Client: The target is a DUF2794 domain-containing protein from Alphaproteobacteria, possibly just one domain of it, and the binder is an 89-residue minibinder.

Target: MSLILDIYGRMVMAGEAKDYGIGMAKDEAVFAIYRRHAETPTWSIVKTPRLANAQGAYSVLGGQGQVLRRGRDLKQVLRVFDGRRFDVV

Starting binder: MSPEELERLFRARLKFDDPEEKEAARAFIDNMLKPKPEAFREKIAKAIKKGKVRIYISKIGGKRTLMFRFSPDNFYEIGEAFEEFMEDQ

In silico complex, binder last:
């Protein structure tokens, strides 16, 4: 099952997200999630492989660039989104 | 399309005047284009030629990041392939 796809898709269906982005910095891959009309990502899912054996390769950043969660396991890091009710209708 | 041809396409759309921006572009080429299957590069090139992508430098976690921003319409084609990269590492 695709972890990021499931979260992003549910955000889009709930109206919490619009565009997505893919990106690279030196040694980092980024999946960005944007709200409607946002110029900057509302959330960023970042993979930094050089940190895999240290603080963990995965992190989720908020819209101010703040680290919301970091860890070694992508599934566990993405649980930072579990407190959001995207499927409430 | 070869990595060199795709590089030419996106460099024509974006000016890199800053060393950090040049480094972000090099990272994208080296990590996302050169090692990836031809099919992934073709999907990116198709989006660029159709004007279905915004390409710019964004600051993510304090680092200048080369971002390709898409609407949700392209997520199955582009986002899925990128997420597999994020998960398979």
């Amino acid at each position: 099952m695709s972890l990021i796809l499931d979260i992003y898709g549910r955000m889009v269906m709930a109206g919490e997200a619009k565009d997505y982005g893919i990106g690279m910095a030196k040694d980092e891959a980024v999946f960005a999630i944007y709200r409607r009309h946002a110029e900057t990502p509302t959330w960023s899912i970042v993979k930094t492989p050089r940190l895999a054996n240290a603080q963990g390769a995965y992190s989720v950043l908020g819209g101010q660039g703040q680290v919301l969660r970091r860890g070694r396991d992508l599934k566990q890091v993405l649980r930072v989104f579990d407190g959001r009710r995207f499927d409430v209708v | 399309m070869s990595p060199e041809e795709l590089e030419r396409l996106f460099r024509a759309r974006l000016k890199f005047d800053d060393p950090e921006e040049k480094e972000a572009a090099r990272a994208f080429i080296d990590n996302m284009l050169k090692p990836k299957p031809e099919a992934f590069r073709e999907k990116i090139a198709k989006a660029i030629k159709k004007g279905k992508v915004r390409i710019y430098i964004s600051k993510i976690g304090g680092k200048r990041t080369l971002m390709f921003r898409f609407s949700p319409d392209n997520f199955y084609e582009i986002g899925e392939a990128f997420e597999e990269f994020m998960e398979d590492q």

What does the site look like?

Consultant: The target offers a strand edge, Y20 to M24, which pairs with the binder's second strand. Beside it lies a hydrophobic surface, including target I4, L5, Y8, A29 and F31, which meets the binder's fourth helix and the preceding loop. The binder's second helix covers target M24 and K26. Every structure and verdict here comes from computation, not measurement.

Client: How does the binder fare with S71G and Q89N?

Consultant: This mutant is superior by the score and becomes the incumbent, keeping both changes. Loop position 71 only grazes the target before and after, while the shorter N89 gives up the tail's hydrogen bond and packing with target K47. The contacts don't explain the gain.

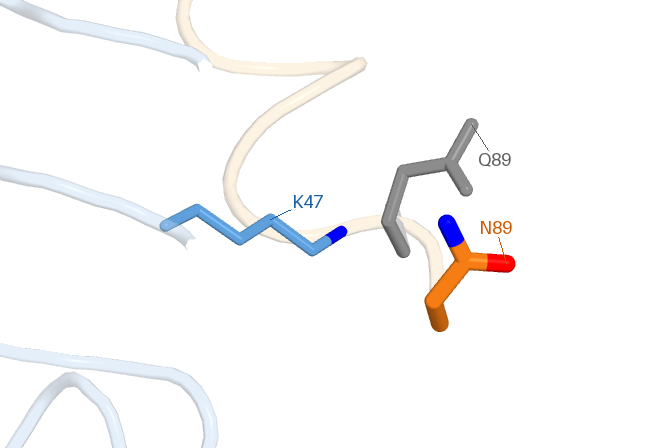
Q89N beside target K47, with the old side chain gray, the new one orange and target residues blue. Each close-up shows one of several predicted models, with close polar atoms joined by dashes; only those that persist from model to model count as bonds in the text.

Client: What about K63H, P72K, F82A and N89W?

Consultant: The predicted effect is negative. W89 spreads over target M24, A29 and P49, and K72 adds a backbone bond to target K18. But H63 loses the salt bridges to target D27 and E28, and A82 retains only I22 from the hydrophobic patch that phenylalanine covers. Those losses may outweigh the gains.

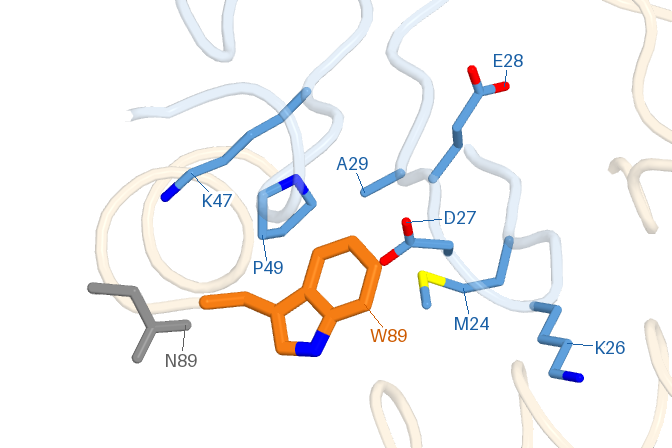
N89W near target M24, A29 and P49, with the old binder laid onto the new pose.

Client: And K63R with E83P?

Consultant: That pair is predicted to be severely damaging. R63 loses lysine's salt bridges yet remains near the target's positive R50. In the fourth helix, P83 reaches target L5 and F31 but forfeits glutamate's hydrogen bonds to the backbone of L3, I4 and L5. Proline may also distort the helix.

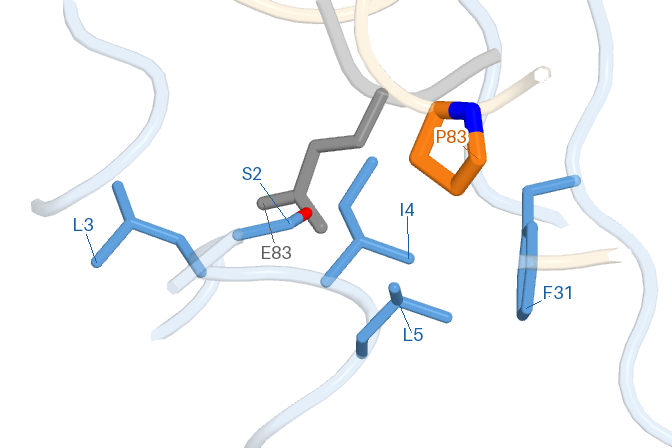
E83P among target S2, L3, I4, L5 and F31.

Client: What does K52G do alone?

Consultant: It is inferior by the score. Neither residue makes lasting target contact from this loop, although a few contacts elsewhere fade. Glycine might loosen the binder's fold, but the interface offers no direct explanation.

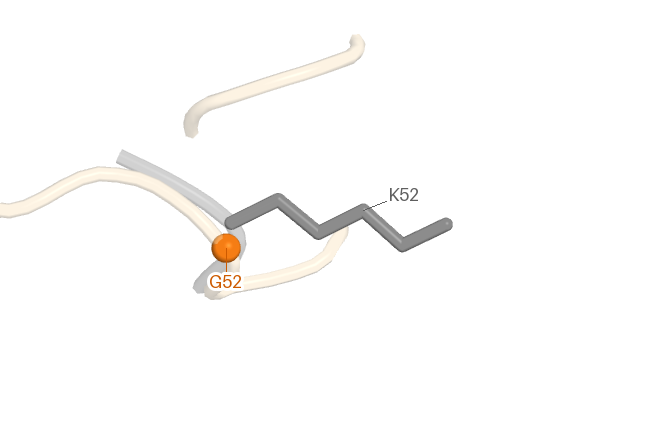
K52G, with no target residue close enough to draw.

Client: How about A24Y, K63Q, F75M and F82L?

Consultant: The predicted effect is strongly negative. Y24 hardly meets the target, and M75 preserves phenylalanine's contacts. Neutral Q63, however, trades its salt bridges for contact with target A25, while L82 loses target A29 and V30. Lost charge pairing and thinner packing are both plausible causes.

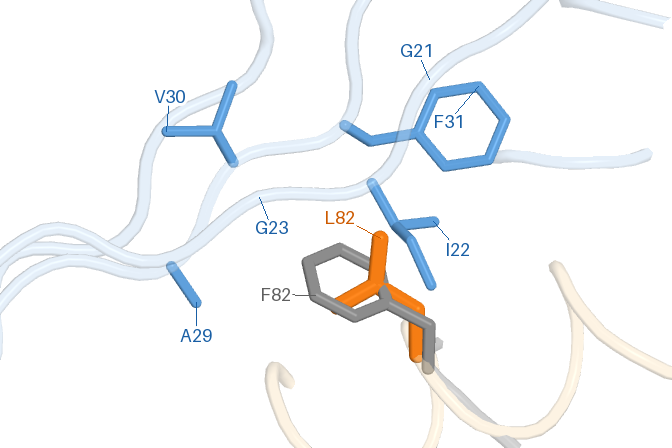
F82L beside target I22, A29, V30 and F31.

Client: Suppose F82L comes with F28L instead.

Consultant: This too is predicted to be damaging. L28, in the second helix, keeps target M24 but lets go of I22, and L82 touches only I22. The aromatic rings probably fill this space better, though their contributions can't be separated.

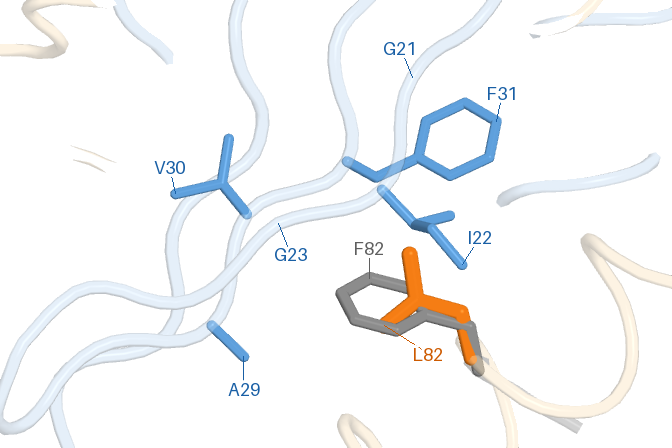
F82L facing target I22, A29, V30 and F31.

Client: What happens with F75A?

Consultant: It is predicted to be tolerated, with no real difference, so the incumbent stands. The loop's phenylalanine lies against target L5, Y8, G9 and Y20. Alanine keeps only Y20, adding a hydrogen bond from its own backbone. The ring appears dispensable in this setting.

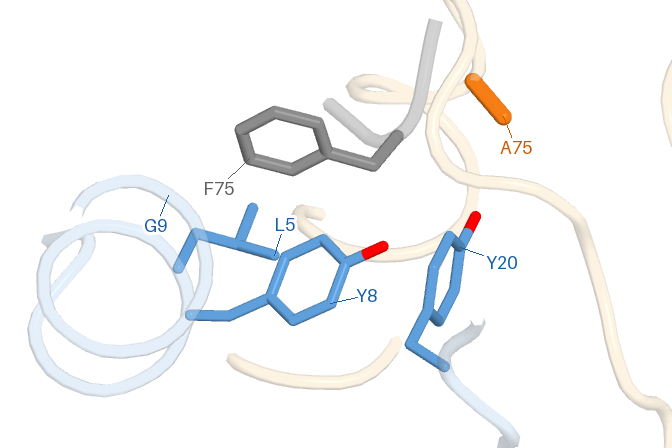
F75A near target L5, Y8, G9 and Y20.

Client: And F70E, F75L, E83L and M86A together?

Consultant: The predicted effect is neutral, and none is kept. E70 replaces strand pairing and packing at target Y20 with another hydrogen bond to it, L75 disengages, and A86 sheds methionine's packing. L83 exchanges hydrogen bonds for hydrophobic contact with target I4, L5 and F31, which may offset the losses.

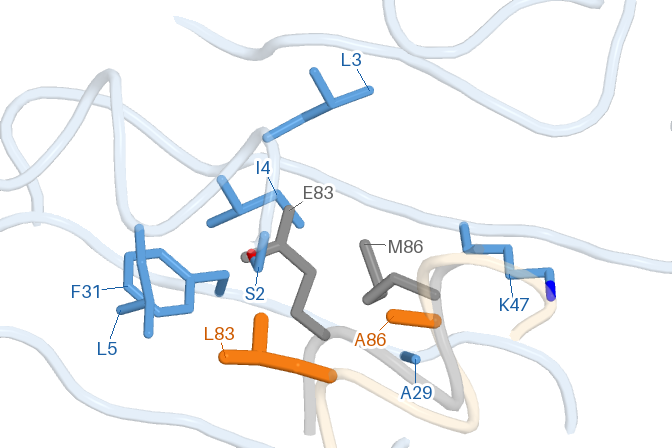
E83L and M86A near target I4, L5, A29, F31 and K47.

Client: Does A27E make a difference?

Consultant: By the score it is inferior. Alanine in the second helix rests against target M24 and K26, whereas glutamate merely brushes them. No salt bridge with K26 appears, so the change seems to sacrifice close contact without compensation.

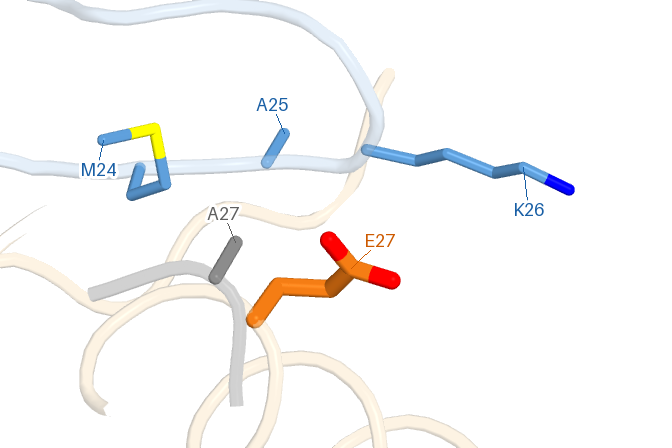
A27E beside target M24, A25 and K26.

Client: What of E23Q, A24Y, M67L and E83L?

Consultant: Together they are predicted to be damaging. Q23 loses the salt bridge to target K26, and L67 withdraws from the target strand at G21 to G23, where methionine lies flat. Y24 gains target A25, and L83 again swaps hydrogen bonds for F31. Since L83 also occurs in a tolerated mutant, I suspect the other changes more.

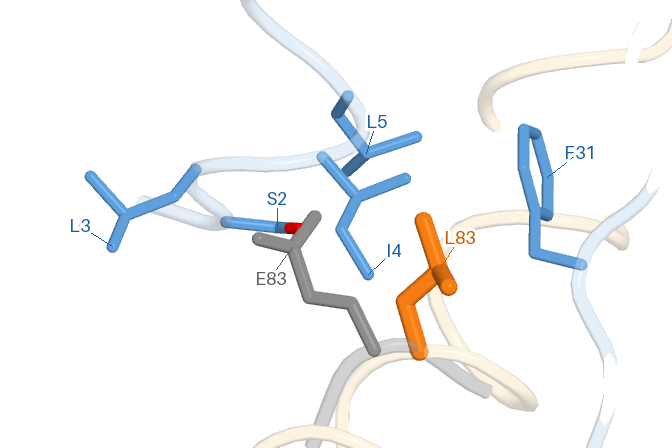
E83L against target S2, I4, L5 and F31.

Client: How do A27G and F68N compare?

Consultant: Their predicted effect is negative. G27 loses contact with target M24 and K26, and glycine tends to destabilize helices. N68 maintains the strand pairing with target I22 and adds a hydrogen bond to its backbone, but a polar side chain may suit this hydrophobic neighborhood poorly.

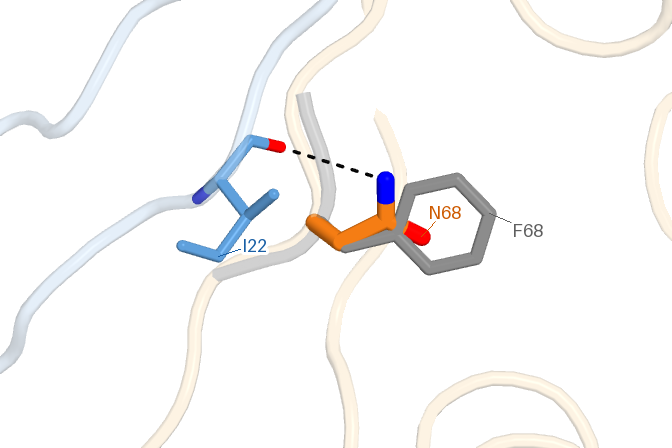
F68N opposite target I22.

Client: Consider T65D, L66K, Y76M and F85Y.

Consultant: That mutant is far inferior by the score. D65 loses threonine's contacts with target G23, M24 and V30, and K66 loses the backbone pairing with M24. M76 gains target L5, while Y85 stays against M24 and A29 but drops a backbone bond to K47. The likeliest problem is that the new charges unzip this end of the paired strands.

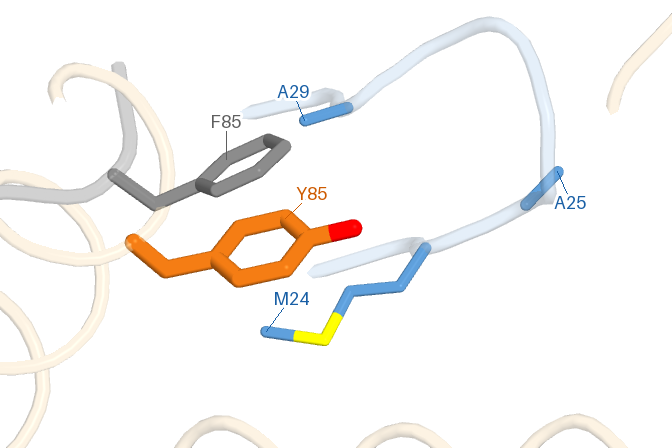
F85Y near target M24, A25 and A29.

Client: What about A27E, N31S, S58M and G79I?

Consultant: This combination is predicted to be advantageous, and the new incumbent carries all of it. Glycine 79 scarcely reaches the target, but isoleucine extends from the fourth helix to target I4, L5, Y8, Y20 and F31. In the first strand, M58 meets target T40 and P41, where serine has no steady contact. E27 retains only target M24, and S31 loses it. The added hydrophobic packing probably explains the gain, especially as A27E alone is unfavorable, but neither M58 nor I79 is isolated.

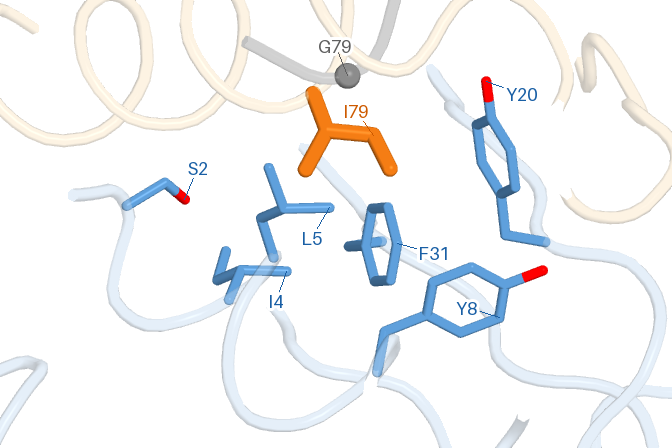
G79I among target I4, L5, Y8, Y20 and F31.

Client: How does F75A behave on this incumbent?

Consultant: Here the predicted effect is negative. F75 now bonds to target Y20 through its backbone, whereas A75 simply leans against it, and neighboring binder Y76 loses target Y8. The ring may help position this loop, so a change tolerated in one background needn't be in another.

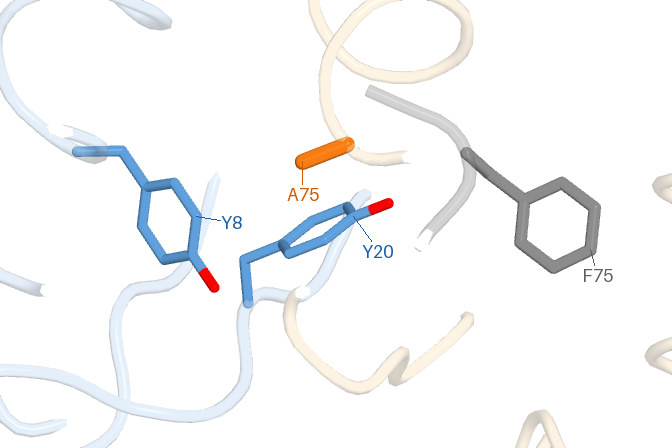
F75A beside target Y8 and Y20.

Client: And F68V?

Consultant: It is superior by the score, so V68 joins the incumbent. Both residues pair through the backbone with target I22, and binder F70 actually loses its contact with I22. Valine's preference for strands may help, but no new contact accounts for the result.

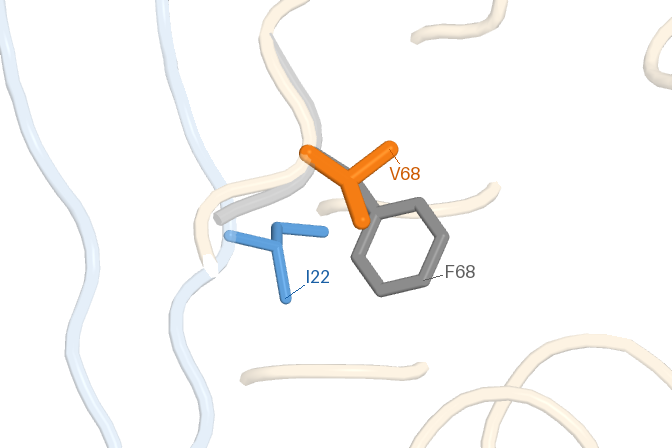
F68V opposite target I22.

Client: What if F75A is paired with Y76K?

Consultant: The pair is predicted to be damaging. A75 again loses the backbone bond to target Y20. Y76, at the start of the fourth helix, touches target L5, Y8 and Y20, while lysine retains only L5. Tyrosine probably suits that aromatic surface better, though F75A alone could account for the decline.

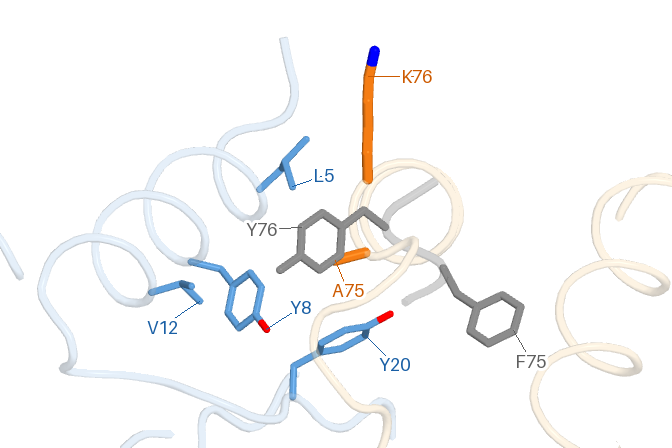
Y76K and F75A near target L5, Y8, V12 and Y20.

Client: How about A24V, E27R, F70L and I79V?

Consultant: This mutant is inferior by the score. V24 adds target A25, and R27 still touches M24. However, L70 loses both pairing and packing with target Y20, and the shorter V79 reaches only F31. Weaker coverage around Y20 is a likely cause.

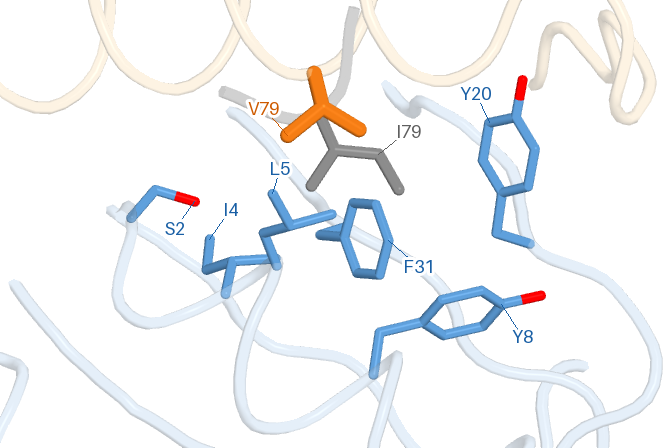
I79V facing target I4, L5, Y8, Y20 and F31.

Client: Which design comes out best overall?

Consultant: The incumbent carrying A27E, N31S, S58M, F68V, S71G, G79I and Q89N. It is far superior to the start by the score, and its interface is predicted with confidence.

Final binder: MSPEELERLFRARLKFDDPEEKEAAREFIDSMLKPKPEAFREKIAKAIKKGKVRIYIMKIGGKRTLMVRFGPDNFYEIIEAFEEFMEDN

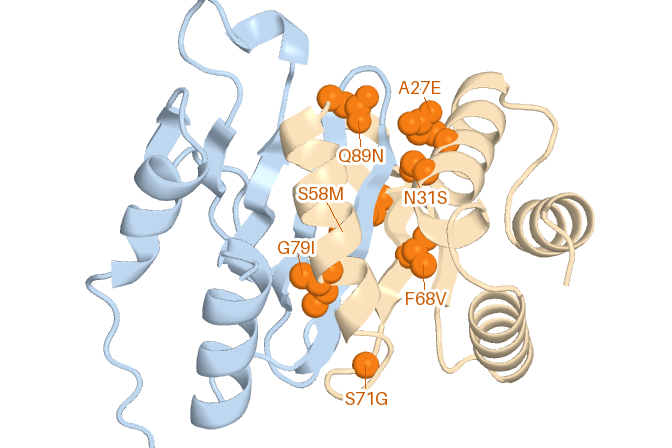
The final complex, with the target pale blue, the binder pale orange and side chains that differ from the start as orange spheres.

Client: So what does this target want from a binder?

Consultant: The predictions favor a strand whose positions 66, 68 and 70 pair with target M24, I22 and Y20, with valine preferred at 68. Around that pairing they favor uncharged T65 and L66, flexible M67, and R69 forming a salt bridge with target D19.

They also favor hydrophobic coverage alongside: I79 reaching target I4, L5, Y8, Y20 and F31, aromatic F28 and F82 over I22, Y76 against Y8, and M58 against T40 and P41, with F75 retained in the loop. At the rim, lysine suits 63 near target E28, and E83 bonds to the target's N-terminal backbone, although leucine there can be tolerated.

They disfavor charges at 65 and 66, proline at 83, glycine at 52, and smaller side chains at 79 or 82. Apart from glycine at 52, those warnings come from combined changes, so each is an inference about predicted binding.